# Binder design against an Actinomycetes tail terminator

The target was the tail terminator protein from Actinomycetes.

Target sequence: MAAHGLQERRNTLAKLKTINGGRAWQGSVDDEAIIPRHTEDGSVMAYAVITFGAPVKTKRDRNLTNSELGQPHVLGATIACVAGDPDDAQDLMADVIELLVDWKPSESADAYEAKGGFGSRRPATENVPTRYIEGLYLETTVNQGVDWDHSVQN

Starting minibinder: SEEDRREFERLMAQIRELMPPRGTLDVNIPDDMSGQSRVRFARTMLEHLRAIMEEFDREAGEANGQ

Co-folded model of the target and the binder:
Amino acid sequence: MAAHGLQERRNTLAKLKTINGGRAWQGSVDDEAIIPRHTEDGSVMAYAVITFGAPVKTKRDRNLTNSELGQPHVLGATIACVAGDPDDAQDLMADVIELLVDWKPSESADAYEAKGGFGSRRPATENVPTRYIEGLYLETTVNQGVDWDHSVQN
Amino acid sequence: SEEDRREFERLMAQIRELMPPRGTLDVNIPDDMSGQSRVRFARTMLEHLRAIMEEFDREAGEANGQ
């Protein structure tokens, strides 16, 4: 279970770290990380968190000739772009879309498809200002160990 | 399927419970998204939002000096 999609998850996080000053984490922001704030108003600069769903087997026998090599798995991911300013969150989300949608996380995976999203506002607490969250849901199919002759033909 | 629809609604209810009283959540589900994809989306979103809300709660606790 955990081994399926591992390389794709690693590649996706690495790709995400190529923008926005590398402010991207899997699961949650590292406890020791310090996210910079804009000097003008102290609002937190945008950052991304990515959460991967567990890989889910597709219907077996999708590839009759190569069913023994492995079964494809669907890998889902949500990317949350978090910021103290709503425009910053939206700007980072636009960059994430440009970076990841229609991009293949590995040779054996389909390009990511954007499948949905969410928007959220977390109200301020006494010492923690309002956060804005822009979320994107992506899916890919990972064809691990499958190399169909007709796929190779292009 | 009816089973996927029930599961999706159950997951969305849990997601709504995560929102603080004045928080907002808008979810975009395209009309052509399959029931299986909707369930996968909702499961991943629930896990993701739990982690983010826990992070925010931890940050608030540190700021308050509790």

All structures and binding outcomes here were predicted by computer, not measured.

## The binder's strand and the middle of its second helix

Trial 1 made the substitution D26->L in the binder's strand, where D26 formed a backbone-to-backbone hydrogen bond with target G119. The mutation was predicted to severely compromise affinity relative to the parent (the best design so far, here the starting one). L26 kept that bond, while binder F41 and T44 lost packing against target T78 and T44 gained a hydrogen bond to it. These shifts did not clearly explain the loss.

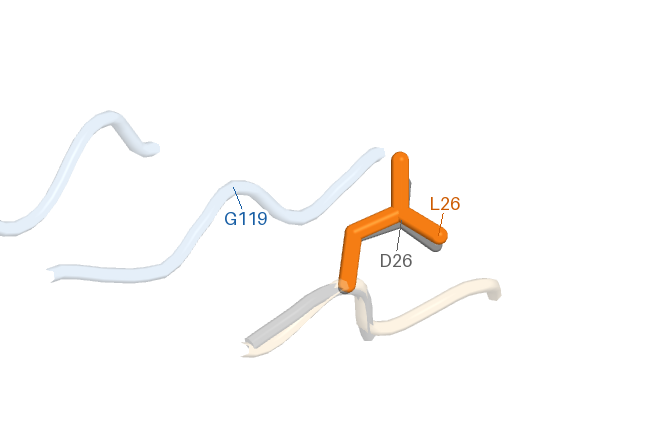
D26->L beside target G119, with the old side chain gray, the new one orange and target residues blue, as in all close-ups. Each close-up shows one of several predicted models, with close polar atoms joined by dashes; the text goes by what most predictions agree on, which may be fewer bonds.

Trial 2 tested E47->N in the second helix, where E47 packed against target T51. The variant looked like a worse binder than the parent in the prediction. N47 only grazed T51, so the shorter side chain probably lacked the reach, although losing the charge may also have mattered.

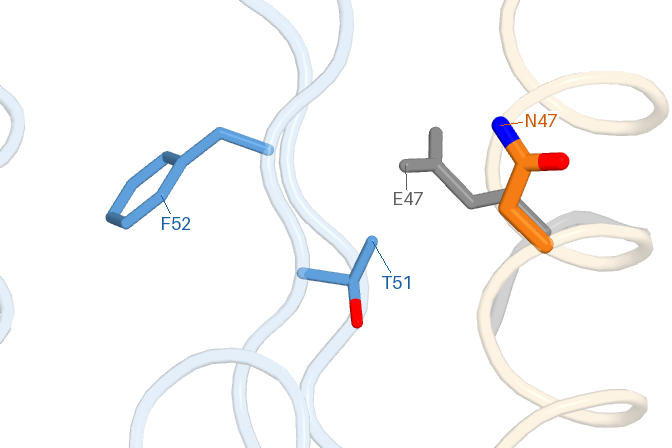
E47->N near target T51 and F52.

Trial 3 combined R22->Q, V27->I and F41->Y. Loop residue R22 rested on target P123, strand residue V27 brushed target G117 and F118, and helical F41 lay across target T78, G116, G117, F118 and Y137. Predicted affinity, with the parent as reference, decreased sharply. No reliable binding pose emerged. Glycines leave a flat surface suited to an aromatic ring, and an added hydroxyl might not have fitted there, but no substitution could be singled out.

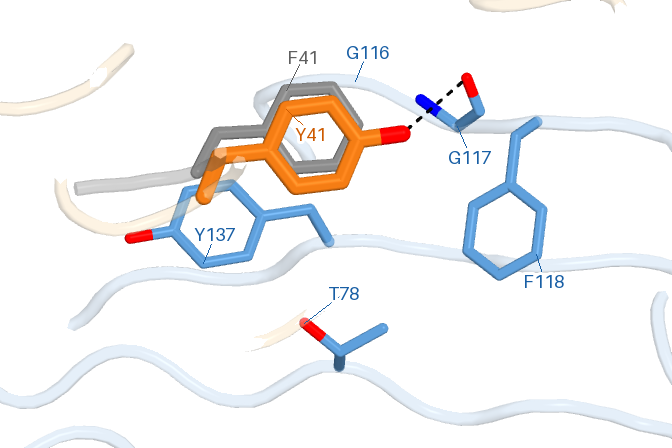
F41->Y among target T78, G116, G117, F118 and Y137.

Trial 4 made F41->S, L49->F and I52->L, all in the second helix. F41 covered that same glycine patch, L49 packed on target F118, and I52 lightly touched target A80 and I133. Given these substitutions, the variant was expected to fall far short of the parent in binding. Its position on the target was uncertain. Serine would leave most of the ring's space empty, a plausible cause that could not be separated from the other changes.

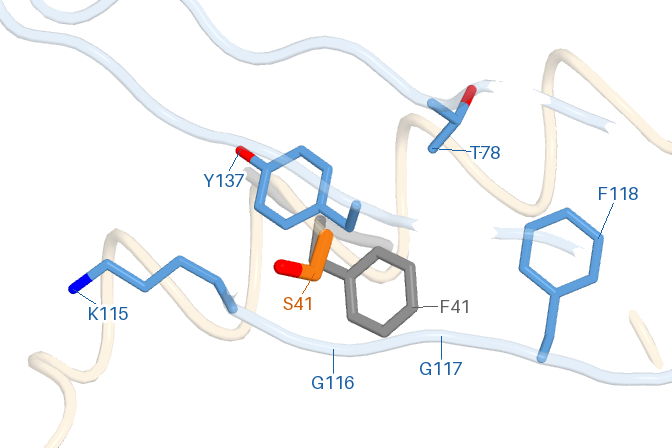
F41->S, overlaid on the parent's pose, with target T78, K115 to F118 and Y137.

## The ends of the strand and helix

Trial 5 introduced T24->V, S37->D and A63->G. Strand residue T24 hydrogen-bonded with target S120 and R121, using its hydroxyl to reach the R121 backbone. At opposite ends of the helix, S37 hydrogen-bonded to target E139 and A63 touched target N127. The mutations were predicted to compromise affinity badly, and the complex could not be modelled with confidence. Each had a possible cost: valine lacks the hydroxyl, aspartate would repel E139, and glycine destabilizes helices.

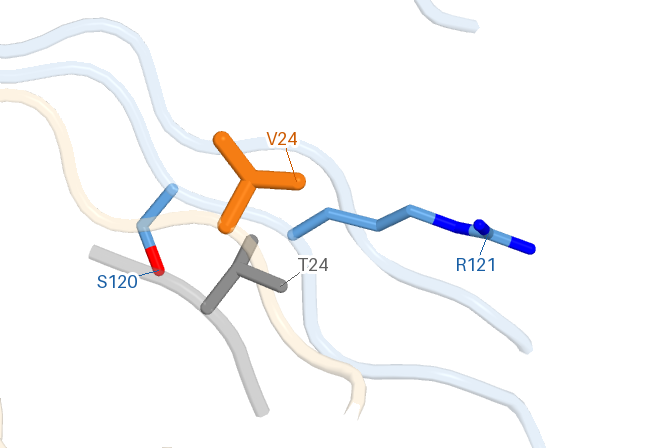
T24->V beside target S120 and R121.

Trial 6 tested R40->W. Early in the helix, R40 packed on target V56 and V74 and formed a salt bridge with target E139. In the prediction, the variant looked like a much worse binder than the parent. It had no dependable pose to inspect, but a rigid, bulky indole may not have fitted where a flexible arginine had.

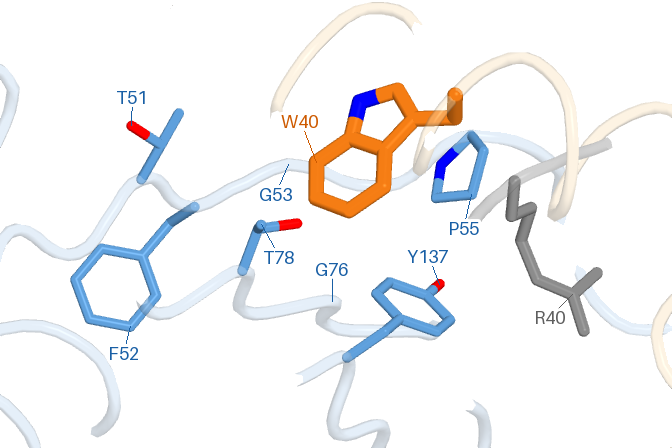
R40->W with target T51, F52, G53, P55, G76, T78 and Y137.

Trial 7 combined T24->I, E59->L and A60->V. T24 bonded to target S120 and R121. Late in the helix, E59 formed salt bridges with target R37 and R131 and packed on target V128, while A60 skimmed target T125 and V128. Computed affinity fell far below the parent's, and no convincing pose was found. Removing both a hydrogen-bonding hydroxyl and an acid between arginines seemed a likely cause, though neither was tested alone.

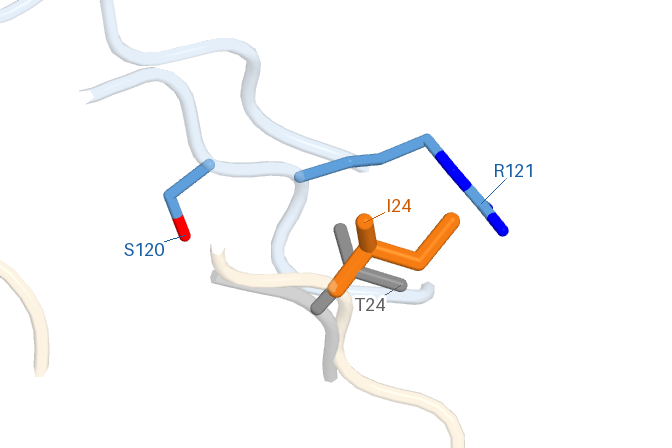
T24->I next to target S120 and R121.

## The surface around target F118 and T78

Trial 8 paired D26->F with T44->S. D26 made its backbone bond to target G119, and helical T44 packed on target T51, A77 and T78. With both substitutions, the variant was expected to bind far less well than the parent. F26 kept the backbone bond, and S44 traded packing for a hydrogen bond to T78. Binder P20 and R22 also slipped off target P123. Together with trial 1, this hinted that position 26 disfavored large hydrophobic side chains, although S44 may have shared the blame.

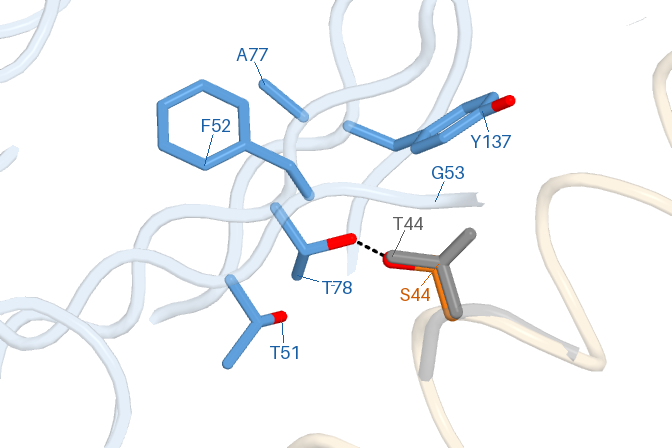
T44->S near target T51, F52, G53, A77, T78 and Y137.

Trial 9 made L25->D, T44->V and E55->K. Strand residue L25 packed on target F118, T44 on target T51, A77 and T78, and helical E55 on target V29. The mutations were predicted to weaken binding greatly, leaving the pose unresolved. Burying a charge against F118 would be costly, which made D25 a reasonable but unproven suspect.

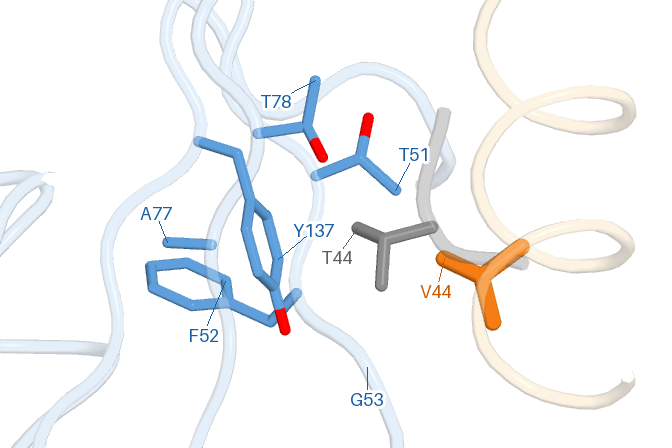
T44->V near target T51, F52, G53, A77, T78 and Y137.

Trial 10 tested P20->N in the loop before the strand, where P20 packed on target R122 and P123. The modelled variant looked like a poorer binder than the parent. N20 made no lasting contact, binder R22 left P123, and binder F41 and T44 lost some packing near target T78. Asparagine may have let the loop shift in this parent, though that did not show that proline was required.

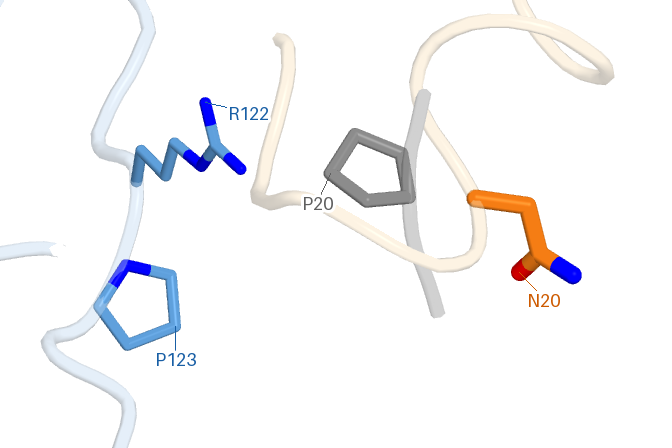
P20->N near target R122 and P123.

Trial 11 combined R22->L, N28->Q and M45->E. R22 touched target P123, strand residue N28 paired its backbone with target G117, and helical M45 packed on target F118. Relative to the parent, predicted affinity dropped steeply, and the binder could not be placed reliably. As in trial 9, an acid had replaced a hydrophobic neighbor of F118, a likely penalty that again came with other substitutions.

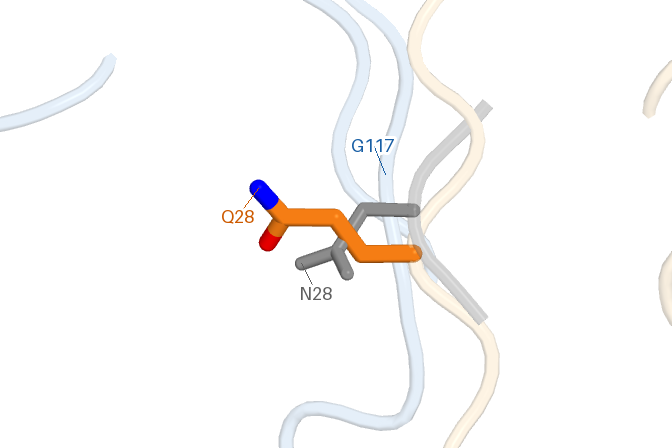
N28->Q beside target G117.

## Along the second helix and its flanking loop

Trial 12 made G61->A late in the helix, where G61 had no stable contact with the target. Given G61->A, the variant was expected to surpass the parent in binding, and it became the new parent. A61 made no steady contact either. Alanine favors helix formation much more than glycine does, so it may have steadied the segment carrying binder F56 and E59.

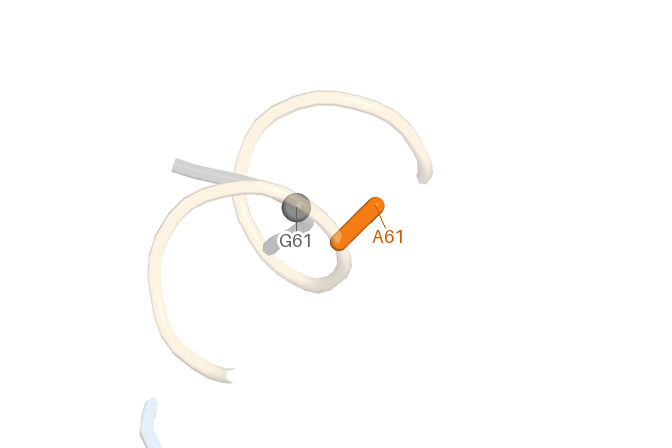
G61->A, with no target residue near enough to be drawn.

Trial 13 introduced P21->D, H48->N and N64->A. Loop residue P21 grazed target P123, and N64 hydrogen-bonded to target N127. In mid-helix, H48 pressed against target V49, I50, T51, T78, I79 and A80, with hydrogen bonds to V49, T51 and T78. The mutations were predicted to boost affinity, and all were carried forward.

D21 and A64 only brushed the target. N48 kept hydrogen bonds to the V49 backbone and to T51 but packed less extensively. Binder L49 and I52 newly reached target I133 and V49, respectively, and binder T44 swapped packing for a hydrogen bond to T78. The smaller residue may have let the helix settle differently, but this trial alone could not assign credit.

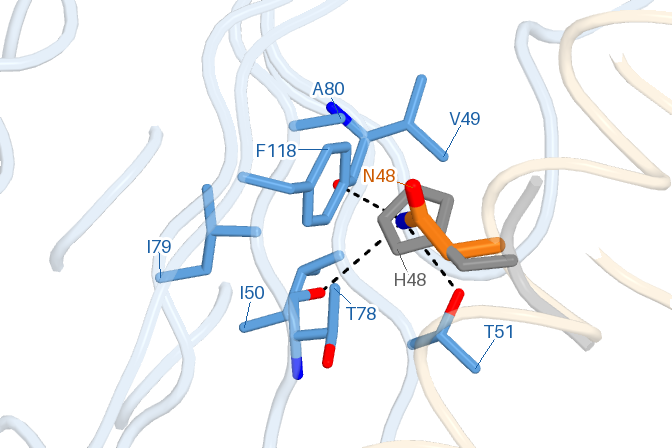
H48->N among target V49, I50, T51, T78, I79, A80 and F118.

Trial 14 paired N28->I with E55->L. N28 made its backbone bond to target G117, while E55 touched target V29 and, in this parent, hydrogen-bonded to target Y47. The variant looked like neither a better nor a worse binder in the prediction, so the parent stayed. I28 preserved the backbone bond, and L55 packed on target W25 and Y47. Hydrophobic packing may have roughly repaid the lost hydrogen bond.

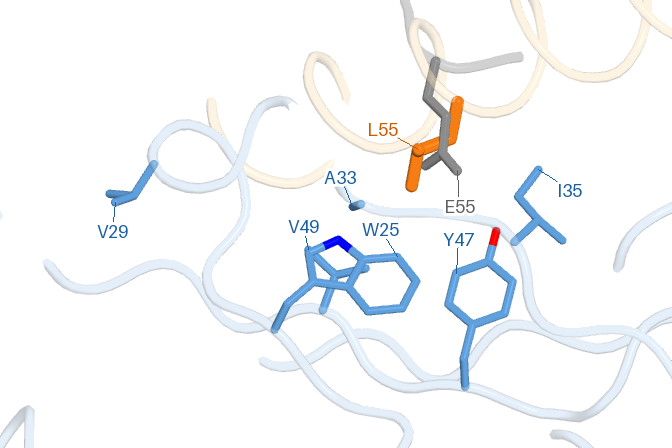
E55->L with target W25, V29, A33, I35, Y47 and V49.

Trial 15 tested R40->I. In this parent, R40 packed on target V74 and paired with target E139. Predicted affinity was maintained at about the parent's level, and the substitution was not kept. I40 lost the salt bridge but packed on target V56, V74 and Y137, while binder D4 gained a salt bridge with target K59. The bridge to E139 thus seemed replaceable, suggesting that tryptophan's problem in trial 6 had been size or shape.

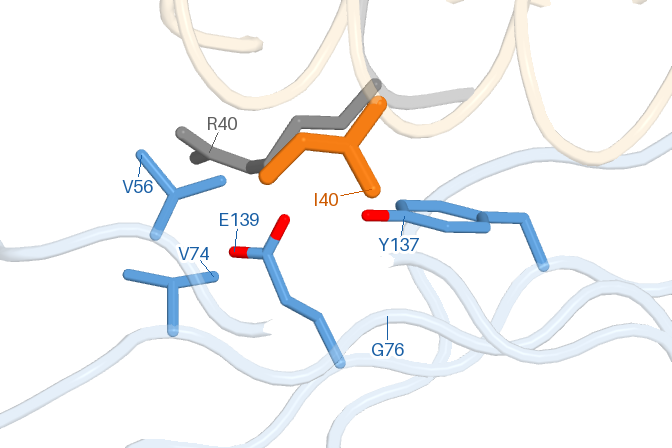
R40->I with target V56, V74, G76, Y137 and E139.

Trial 16 combined D21->I, F41->Q and E55->K. D21 grazed target P123, F41 covered target G116 to F118 and Y137, and E55 met target V29 and Y47. With these substitutions, the variant was expected to trail the parent by a wide margin in binding. I21 had no steady contact, Q41 reached only G116 and Y137, and K55 lost the bond to Y47. Binder D57 also lost its salt bridge with target R122. Every variant that replaced F41 had fared very poorly, suggesting that the ring mattered, though it was never changed alone.

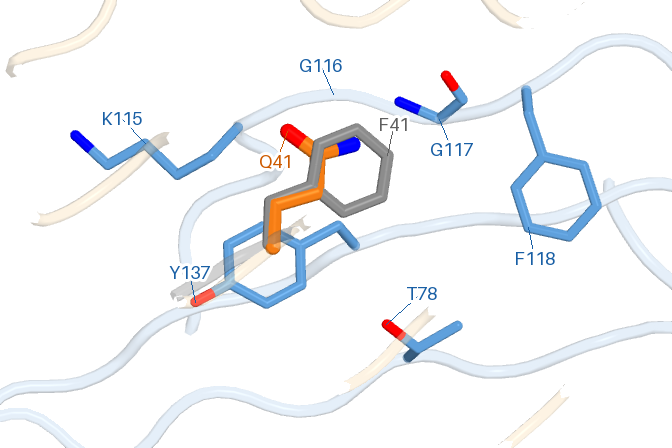
F41->Q with target T78, K115 to F118 and Y137.

Trial 17 made the reversion N48->H. N48 hydrogen-bonded to target V49 and T51 and packed on T51 and target T78. The mutation was predicted to compromise affinity severely. Histidine regained its broad contacts, but binder L49 and I52 lost theirs with target I133 and V49, and binder T44 lost its hydrogen bond to T78. This isolated position 48 and pointed to N48 as a main source of the gain in trial 13. Despite touching more of the target, the ring probably seated the helix less well.

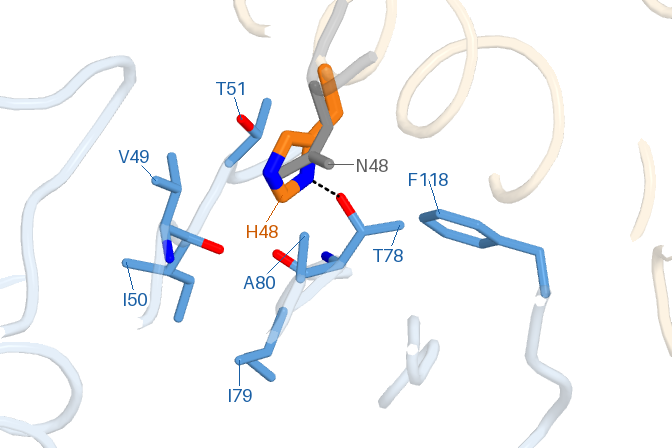
N48->H among target V49, I50, T51, T78, I79, A80 and F118.

Trial 18 paired P20->K with M53->F. P20 by now only skimmed target R122 and P123, while helical M53 packed on R122. The modelled variant looked like a better binder than the parent, and both substitutions were kept. K20 made no lasting contact, whereas F53 packed on R122 and target I133. Binder F56 also reached I133, and binder E59 and A60 met target V128, although L49 left I133 and D57 lost its salt bridge. An aromatic ring suits both an arginine and a hydrophobic neighbor, making F53 the likelier contributor, but the pair was never separated.

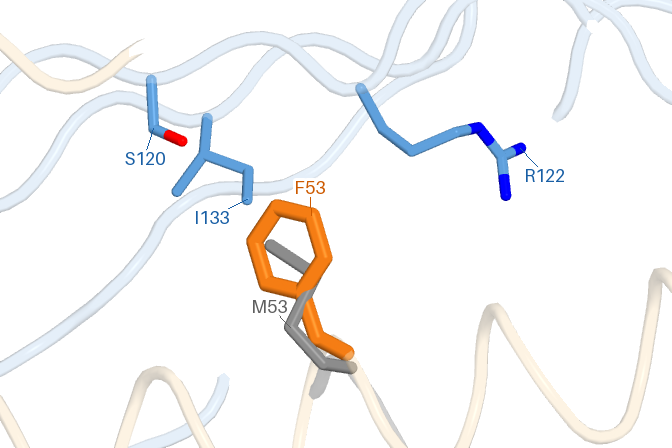
M53->F beside target S120, R122 and I133.

## What the target wants from a binder

The best design overall came from trial 18 and carried P20->K, P21->D, H48->N, M53->F, G61->A and N64->A. It had a confidently modelled interface and was predicted to bind far better than the starting design.

Final sequence: SEEDRREFERLMAQIRELMKDRGTLDVNIPDDMSGQSRVRFARTMLENLRAIFEEFDREAAEAAGQ

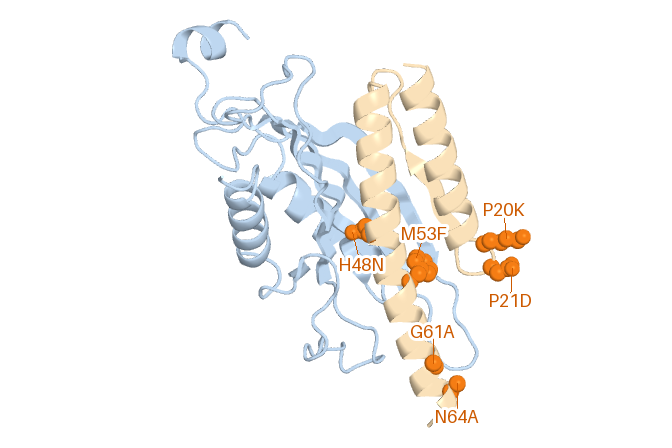
The final complex, with the target pale blue, the binder pale orange and side chains that differ from the start as orange spheres.

The predictions favored a binder strand whose backbone at positions 24, 26 and 28 paired with target R121, G119 and G117, with threonine retained at 24 and aspartate at 26. Around target F118 they favored hydrophobic side chains at binder 25, 41, 45 and 49, notably phenylalanine at 41, though this evidence came from combined substitutions.

Along the helix, the clearest preferences were a compact, hydrogen-bonding asparagine at 48, glutamate over asparagine at 47, and alanine over glycine at 61. The best model also placed F53 and F56 against target R122 and I133, and E59 between target R37 and R131. Position 40 accepted arginine or isoleucine, and position 55 tolerated leucine alongside I28.

The predictions argued against tryptophan at 40, histidine at 48, large hydrophobic residues at 26 and, less certainly, acids beside target F118 or E139.